# Editing an antibody Fv against a Paenibacillus glycoside hydrolase-like domain

The starting design was a 223-residue antibody Fv that could not be placed reliably on its target, the Rv2525c-like glycoside hydrolase-like domain-containing protein of Paenibacillus athensensis. All structures and binding outcomes here were computed predictions, not laboratory measurements.

Target sequence: MRMAVGLDSSVNLERVIKQIVQEGYHFAGRYYCQTDHPKLLTPSEARAISAAGVYIVALWKNGYPSSSGYFTYHTGLEDAQMAYNYAKMIIGQPAATPIYFAVDYDAPLEDARGCISEYFRGIVEGIKAATERHGVQYDIGIYGSASVCETVMNQFTDITYAWLSASPGWSDSREFEKWNLKQGPGTTVSGIDIETVVSNGNGGGFKIG

Starting design: VH: QVQLQESGAEVMKPGASVKISCKATGYRFIAMTSEWVKQRPGHGLEWIGEIFLGSGKTYYNEKFKGKATFTADTSSNTAYMQLSSLTSEDSAVYYCARSLVVLSYWGQGTTLTVSS VL: DIELTQSPATLSVTPGDSVSLSCRASQSVSFLLHWYQQKSHESPRLLIKYYKFLESGIPSRFSGSGSGTDFTLSINSVETEDFGMYFCQQQYKAQTTFGGGTKLEIK

Predicted complex (target, then binder):
Amino acid sequence: MRMAVGLDSSVNLERVIKQIVQEGYHFAGRYYCQTDHPKLLTPSEARAISAAGVYIVALWKNGYPSSSGYFTYHTGLEDAQMAYNYAKMIIGQPAATPIYFAVDYDAPLEDARGCISEYFRGIVEGIKAATERHGVQYDIGIYGSASVCETVMNQFTDITYAWLSASPGWSDSREFEKWNLKQGPGTTVSGIDIETVVSNGNGGGFKIG
Amino acid sequence: QVQLQESGAEVMKPGASVKISCKATGYRFIAMTSEWVKQRPGHGLEWIGEIFLGSGKTYYNEKFKGKATFTADTSSNTAYMQLSSLTSEDSAVYYCARSLVVLSYWGQGTTLTVSS
Amino acid sequence: DIELTQSPATLSVTPGDSVSLSCRASQSVSFLLHWYQQKSHESPRLLIKYYKFLESGIPSRFSGSGSGTDFTLSINSVETEDFGMYFCQQQYKAQTTFGGGTKLEIK
């Protein structure tokens, strides 16, 4: 398996994309969300990243997916539809590429089997409904601990991409081998804080244009 | 949190064109659509189509293709619908609505009367 | 196009009665059905999304149920402010459609 190195960023990369390429990053994880938040991937930025030969990996992270209260079936339905609409109608994300959905805390197994599974049931159904409505298919990924990714992917065959968080202090004794992306240590590029990311060669990156 | 103000009532002759505006104030959501709905007296609601405000991409009900044209001015947070080649069948109340996933926010309606 | 048939067309009730309004789809719309209220001389207002989830600020006397092709809006103990038109909407197909409406009136 050949590993590829990329990054994820909560900051617009347009002005630093040349340095990102010079430092050997092949893909950039960027955010979708419902508001004009500084982390939001913009169409202009997506064009600049793609023109530089760097792939984009889309991560939906809206509100605070950092505690059990966020995760409900209803929220999953709405997150799926909003992420789909942004991907297709705003960014132009190509078919058959994933949108990752974030579980941004060290969730216990009861949450993974409970509220988080209900949320991803909503995601799966919401993406299917949006596909029926608009005709473009996107794959579904999950970002989180190895335990959460394994638990949810075992429940839903429609979830085919895993992005492992490397957050300090998260406990995970399982050996989970089905990851596509794995978050590494933080560093900077031209004064912008980023997290490094390793791909197994199939992280689901895309280009537009 | 989002309020929609439509332009005022219009009285038009057959064959003319009219442009209805819908200005939003309050919270701004980047992925929000502007939707348009027709309601004739004694009839239900009829979806005309939508425009994605962030990209300008449009979707039209097949019945209204060639009749309705959507535009938007993102700097003023205003959406527009132009109706062309007006006939008496176009006499209706026209609502704008804004949506992230469902039609949560509605304008007050614009009454259009087309008479010879 | 997916046709939504609402019944009854008119429902005459006394305040305090409990009522059910029907919306039937010509084909499955899964759970992508929403309910709107329109009072006289007002714009439509979203009541229920995804057939059963109340919109914020909607009184708990409203509820929704059903699935697939058959959906019901229920009002437990109708209040005078509830009179008006009720519309269902499907969002399953790109060409969204509304039902013909049910008028809830005092009598």

Binder residues are marked VH or VL, and numbering is sequential along each chain.

## 1. VL K49Q

The complex bearing VL K49Q was predicted to be looser than that of the starting design. The edit removed a positive charge from the framework, but neither version had a dependable pose from which to explain the decline. The starting design remained the running best.

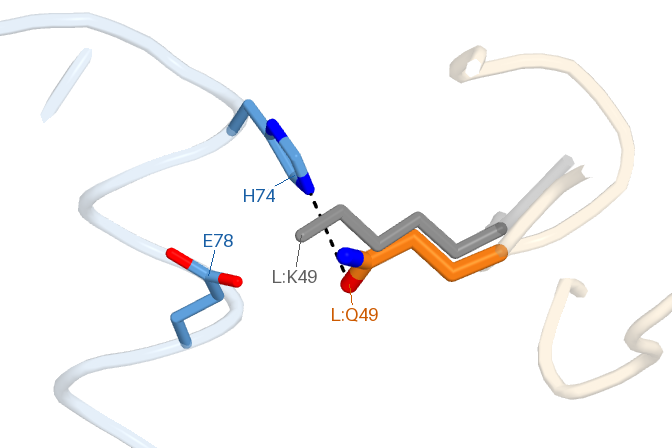
VL K49Q, with the old side chain in gray, the new one in orange and target H74 and E78 in blue. Only one of the repeated predictions is pictured each time, with dashes for its possible hydrogen bonds; the description keeps to bonds found in a majority of the models.

## 2. VH F29L / VL F31H

Together, VH F29L / VL F31H pushed predicted binding downward. Phenylalanines in CDR-H1 and CDR-L1 gave way to a smaller aliphatic side chain and a more polar ring, respectively. Placement stayed uncertain, neither edit could be blamed alone, and both were dropped.

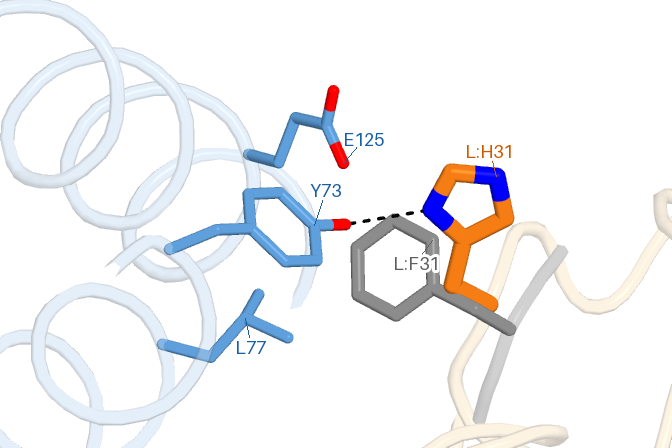
VL F31H with target Y73, L77 and E125.

## 3. VH I30Q / VL F31K

Against the running best, VH I30Q / VL F31K was predicted to give a poorer binder. Both edits made hydrophobic loop positions polar. Losing nonpolar surface may have mattered, although no trustworthy pose supported that inference. The pair was discarded.

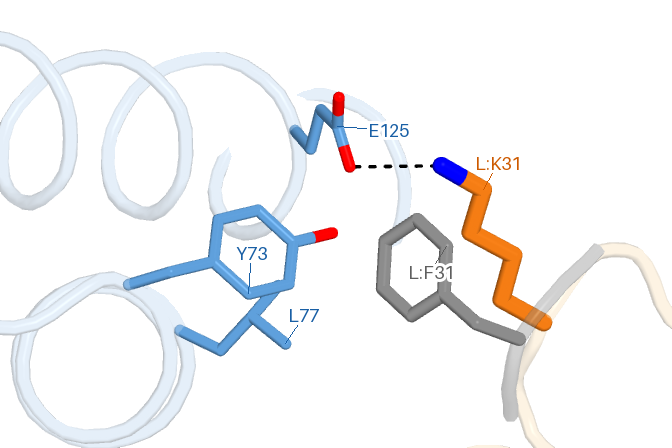
VL F31K with target Y73, L77 and E125.

## 4. VL K49L/Y50P

VL K49L/Y50P was predicted to disfavor complex formation. It removed the framework charge and replaced the adjacent CDR-L2 aromatic ring with proline, which restricts the backbone. The interface remained undefined and the two effects could not be separated, so the starting design stood.

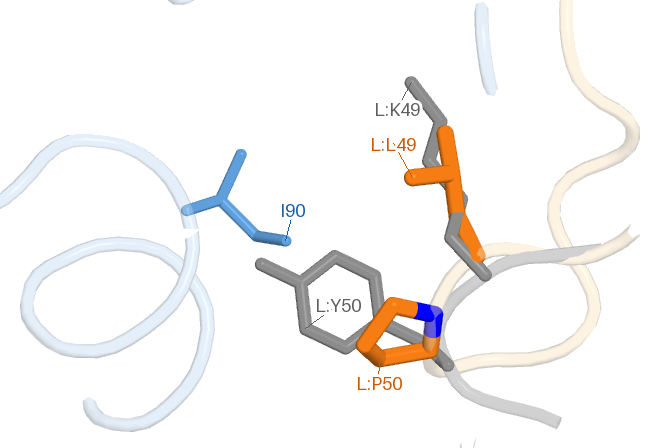
VL K49L/Y50P with target I90, the old binder superimposed on the new pose.

## 5. VL Q91Y

VL Q91Y rendered the binder more potent, in prediction, than the running best. The Fv now adopted a defined pose, in which VL Y91 of CDR-L3 lay against target R133 and formed a backbone hydrogen bond to it. The ring may have helped settle the pose, though a backbone bond does not itself require tyrosine. The edit was carried forward.

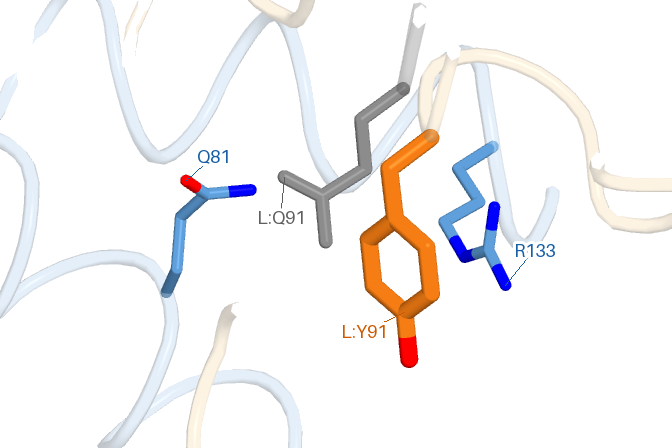
VL Q91Y with target Q81 and R133.

## 6. VH V101A / VL F53L

The modelled complex bearing VH V101A / VL F53L was far looser than that of the running best. Previously, VH V101 in CDR-H3 had touched target Q81, and VL F53 in CDR-L2 had rested on target Y73 and H74. With both side chains reduced, the defined pose disappeared. Lost packing against this helical surface was a plausible cause, but each edit's share was unknown. Neither was kept.

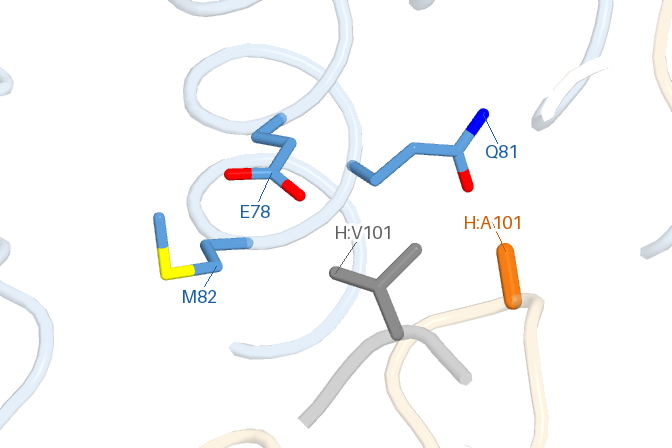
VH V101A with target E78, Q81 and M82.

## 7. VL K49Y

VL K49Y drove predicted binding sharply downward. Although a framework residue, VL K49 had contacted target H74 and formed a salt bridge with target E78. With tyrosine there, the Fv could no longer be placed reliably, probably because a neutral ring could not replace the charge pairing. Lysine was retained.

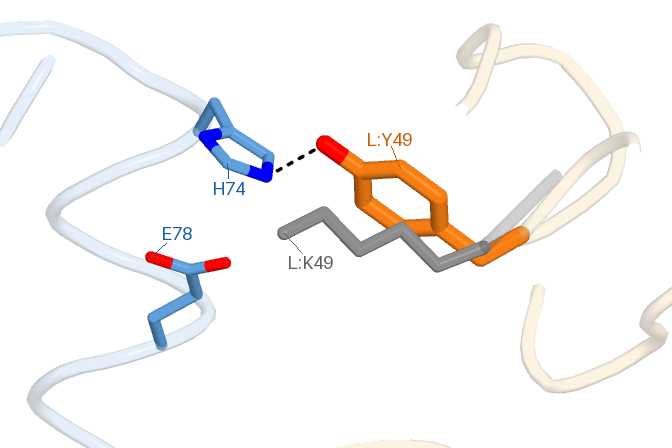
VL K49Y with target H74 and E78.

## 8. VH I30P

Against the running best, VH I30P was predicted to give a better binder. Isoleucine had contacted target L40 and Y86, whereas proline lay against target loop residues T35, D36 and L40. VH L100 also gained contact with target Q34. Proline may have held CDR-H1 in a shape suited to this surface. The edit joined VL Q91Y in the running best.

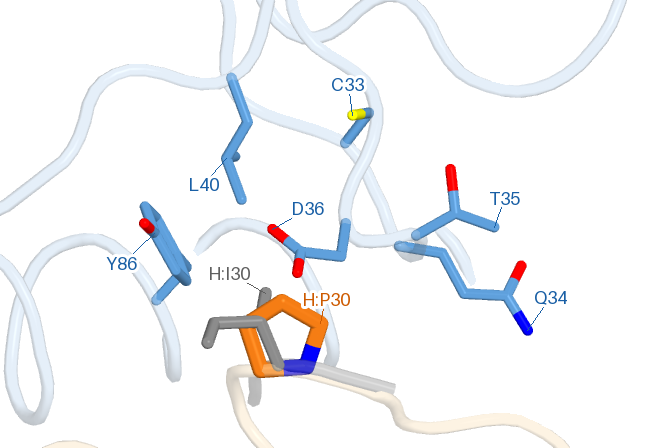
VH I30P with target C33, Q34, T35, D36, L40 and Y86.

## 9. VH F29Y

VH F29Y left predicted complex formation essentially unaffected. Phenylalanine had rested on target Q34 and T35, while tyrosine, which adds only a hydroxyl, made no persistent contact. This suggested that the packing contributed little in this design. The edit was not adopted.

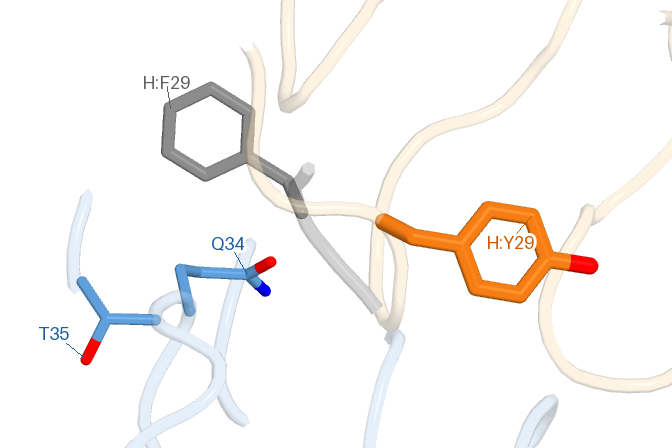
VH F29Y with target Q34 and T35.

## 10. VL Y92R

VL Y92R was predicted to render the binder far less potent than the running best. Tyrosine packing against target E132 was exchanged for a salt bridge to the same residue, and VH P30 lost contact with target D36. Charge pairing carries costs in desolvation and side-chain ordering, and here it apparently failed to compensate for the ring. Tyrosine was retained.

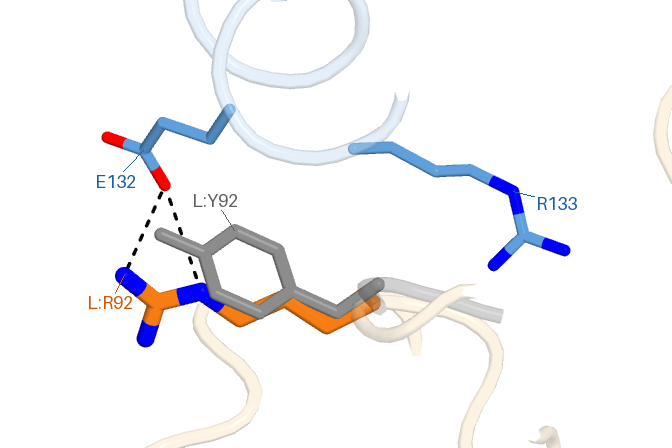
VL Y92R with target E132 and R133.

## 11. VL L32M

The complex bearing VL L32M was predicted to be tighter than that of the running best. In CDR-L1, leucine had only grazed target Q81 and A129, whereas methionine settled against both. Its longer, unbranched side chain probably reached these helical residues more easily. The edit was carried forward, although VH L100 lost its contact with target Q34.

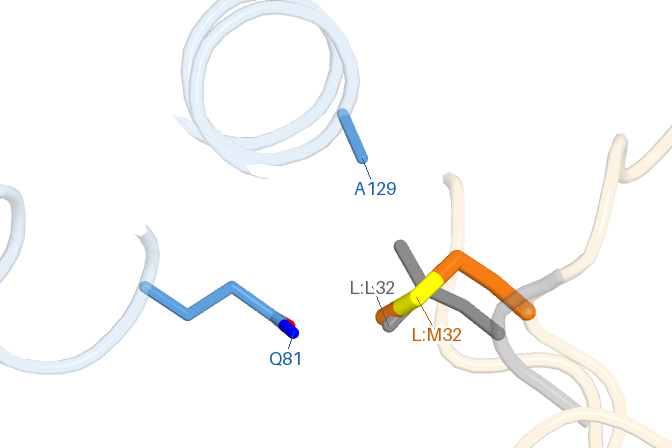
VL L32M with target Q81 and A129.

## 12. VH F29Y

Repeated on the new running best, VH F29Y moved predicted binding in neither direction. This time tyrosine preserved the contacts of phenylalanine with target Q34 and T35, and VH F52 gained contact with target H134. The hydroxyl offered no evident advantage, and phenylalanine stayed.

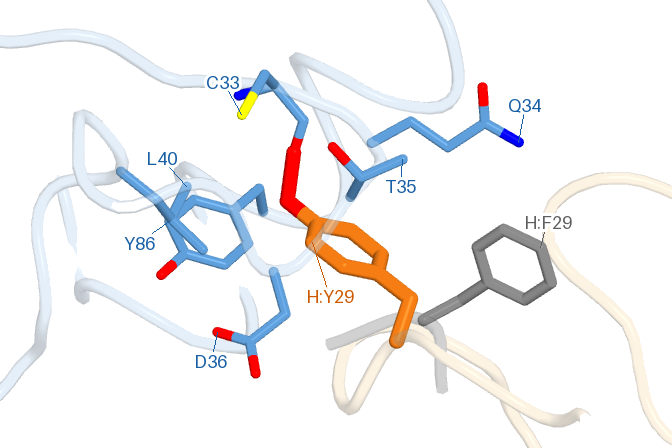
VH F29Y with target C33, Q34, T35, D36, L40 and Y86.

## 13. VL A94F

Against the running best, VL A94F was predicted to leave binding about unchanged. Alanine had made marginal contact with target R133, and phenylalanine formed a backbone hydrogen bond to it. Elsewhere, VH L100 regained target Q34, but VH Y59 lost its hydrogen bond to target K88. These changes may have offset one another, and the edit was set aside.

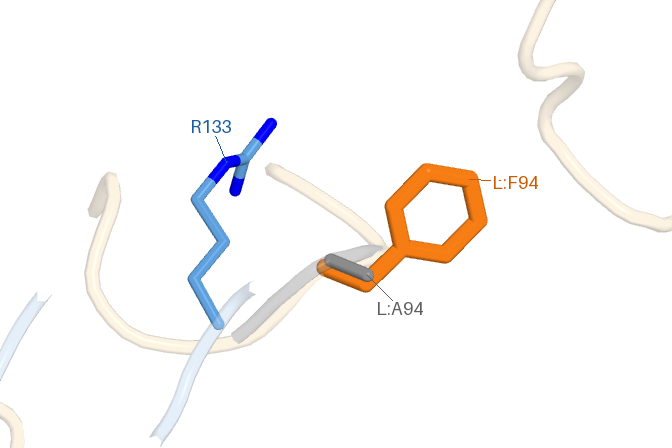
VL A94F with target R133.

## 14. VH K57I / VL Y91Q

VH K57I / VL Y91Q was predicted to favor complex formation. In CDR-H2, lysine had contacted target M89 and hydrogen-bonded to the backbone of target K88; isoleucine kept only the M89 contact. The restored VL Q91 formed a backbone hydrogen bond to target R133 in place of the tyrosine packing.

CDR-H1 contacts also shifted. VH Y27 gained a hydrogen bond to the backbone of target Q34, VH F29 reached target L40 and Y86, and VH P30 left target T35, D36 and L40. Isoleucine may have suited the nonpolar methionine better, but neither edit was isolated in this background. Both were carried forward.

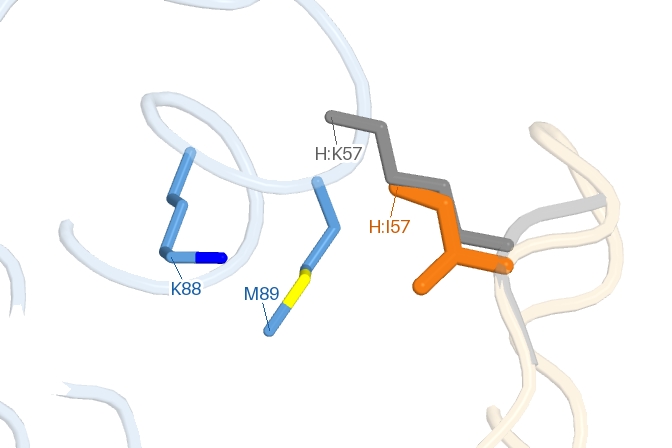
VH K57I with target K88 and M89.

## 15. VH F29T

VH F29T left the binder's expected potency about equal to that of the running best. Phenylalanine had covered target Q34, T35, L40 and Y86; threonine touched T35 and hydrogen-bonded to the Q34 backbone. VH Y27 picked up target T35, VH P30 moved from target I90 to D36 and L40, and VH Y59 lost target H134. Neighboring residues appeared to compensate for the missing ring. The edit was not adopted.

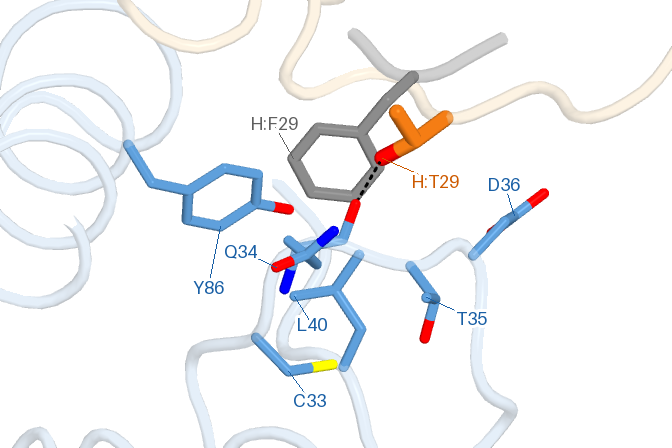
VH F29T with target C33, Q34, T35, D36, L40 and Y86.

## Final design and target preferences

Design 14 was the overall best and was predicted to bind far better than the start. With VL position 91 restored, its net edits were VH I30P/K57I and VL L32M.

Final design: VH: QVQLQESGAEVMKPGASVKISCKATGYRFPAMTSEWVKQRPGHGLEWIGEIFLGSGITYYNEKFKGKATFTADTSSNTAYMQLSSLTSEDSAVYYCARSLVVLSYWGQGTTLTVSS VL: DIELTQSPATLSVTPGDSVSLSCRASQSVSFMLHWYQQKSHESPRLLIKYYKFLESGIPSRFSGSGSGTDFTLSINSVETEDFGMYFCQQQYKAQTTFGGGTKLEIK

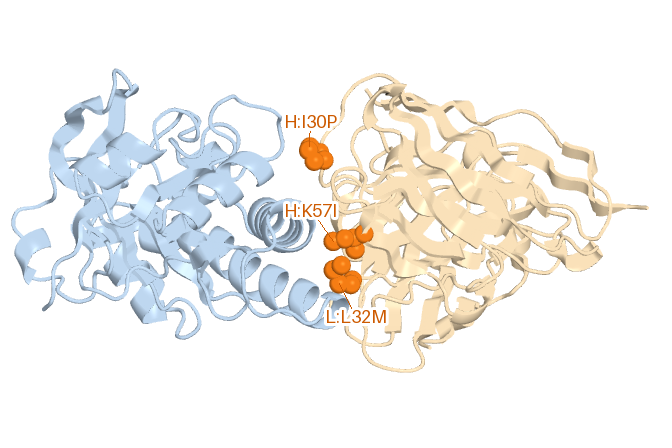
The final complex, with the target in pale blue, the binder in pale orange and side chains that differ from the start as orange spheres.

Along the target helix spanning Y73 to Q81, the predictions favored a positive charge amid aromatic and nonpolar side chains. VL K49 paired with target E78, VL Y50 hydrogen-bonded to target E78 and Q81, and VL F53 and VH V101 supplied packing. VL F31 and a long, flexible VL M32 bridged from this helix to target A129. At target E132, the ring of VL Y92 was preferred to arginine, while VL K93 provided a salt bridge.

Around target Y86, M89 and I90, the favored surface was largely nonpolar, comprising VH P30, A31, F52, I57 and Y59. VH position 29 accepted phenylalanine, tyrosine or threonine, and a larger side chain at VL position 94 brought no benefit.

The predictions argued against replacing VL K49, shrinking VH V101 and VL F53 together, or trading the ring of VL Y92 for a charge. Polar replacements of VL F31 also fared poorly, though only in paired edits without a defined pose.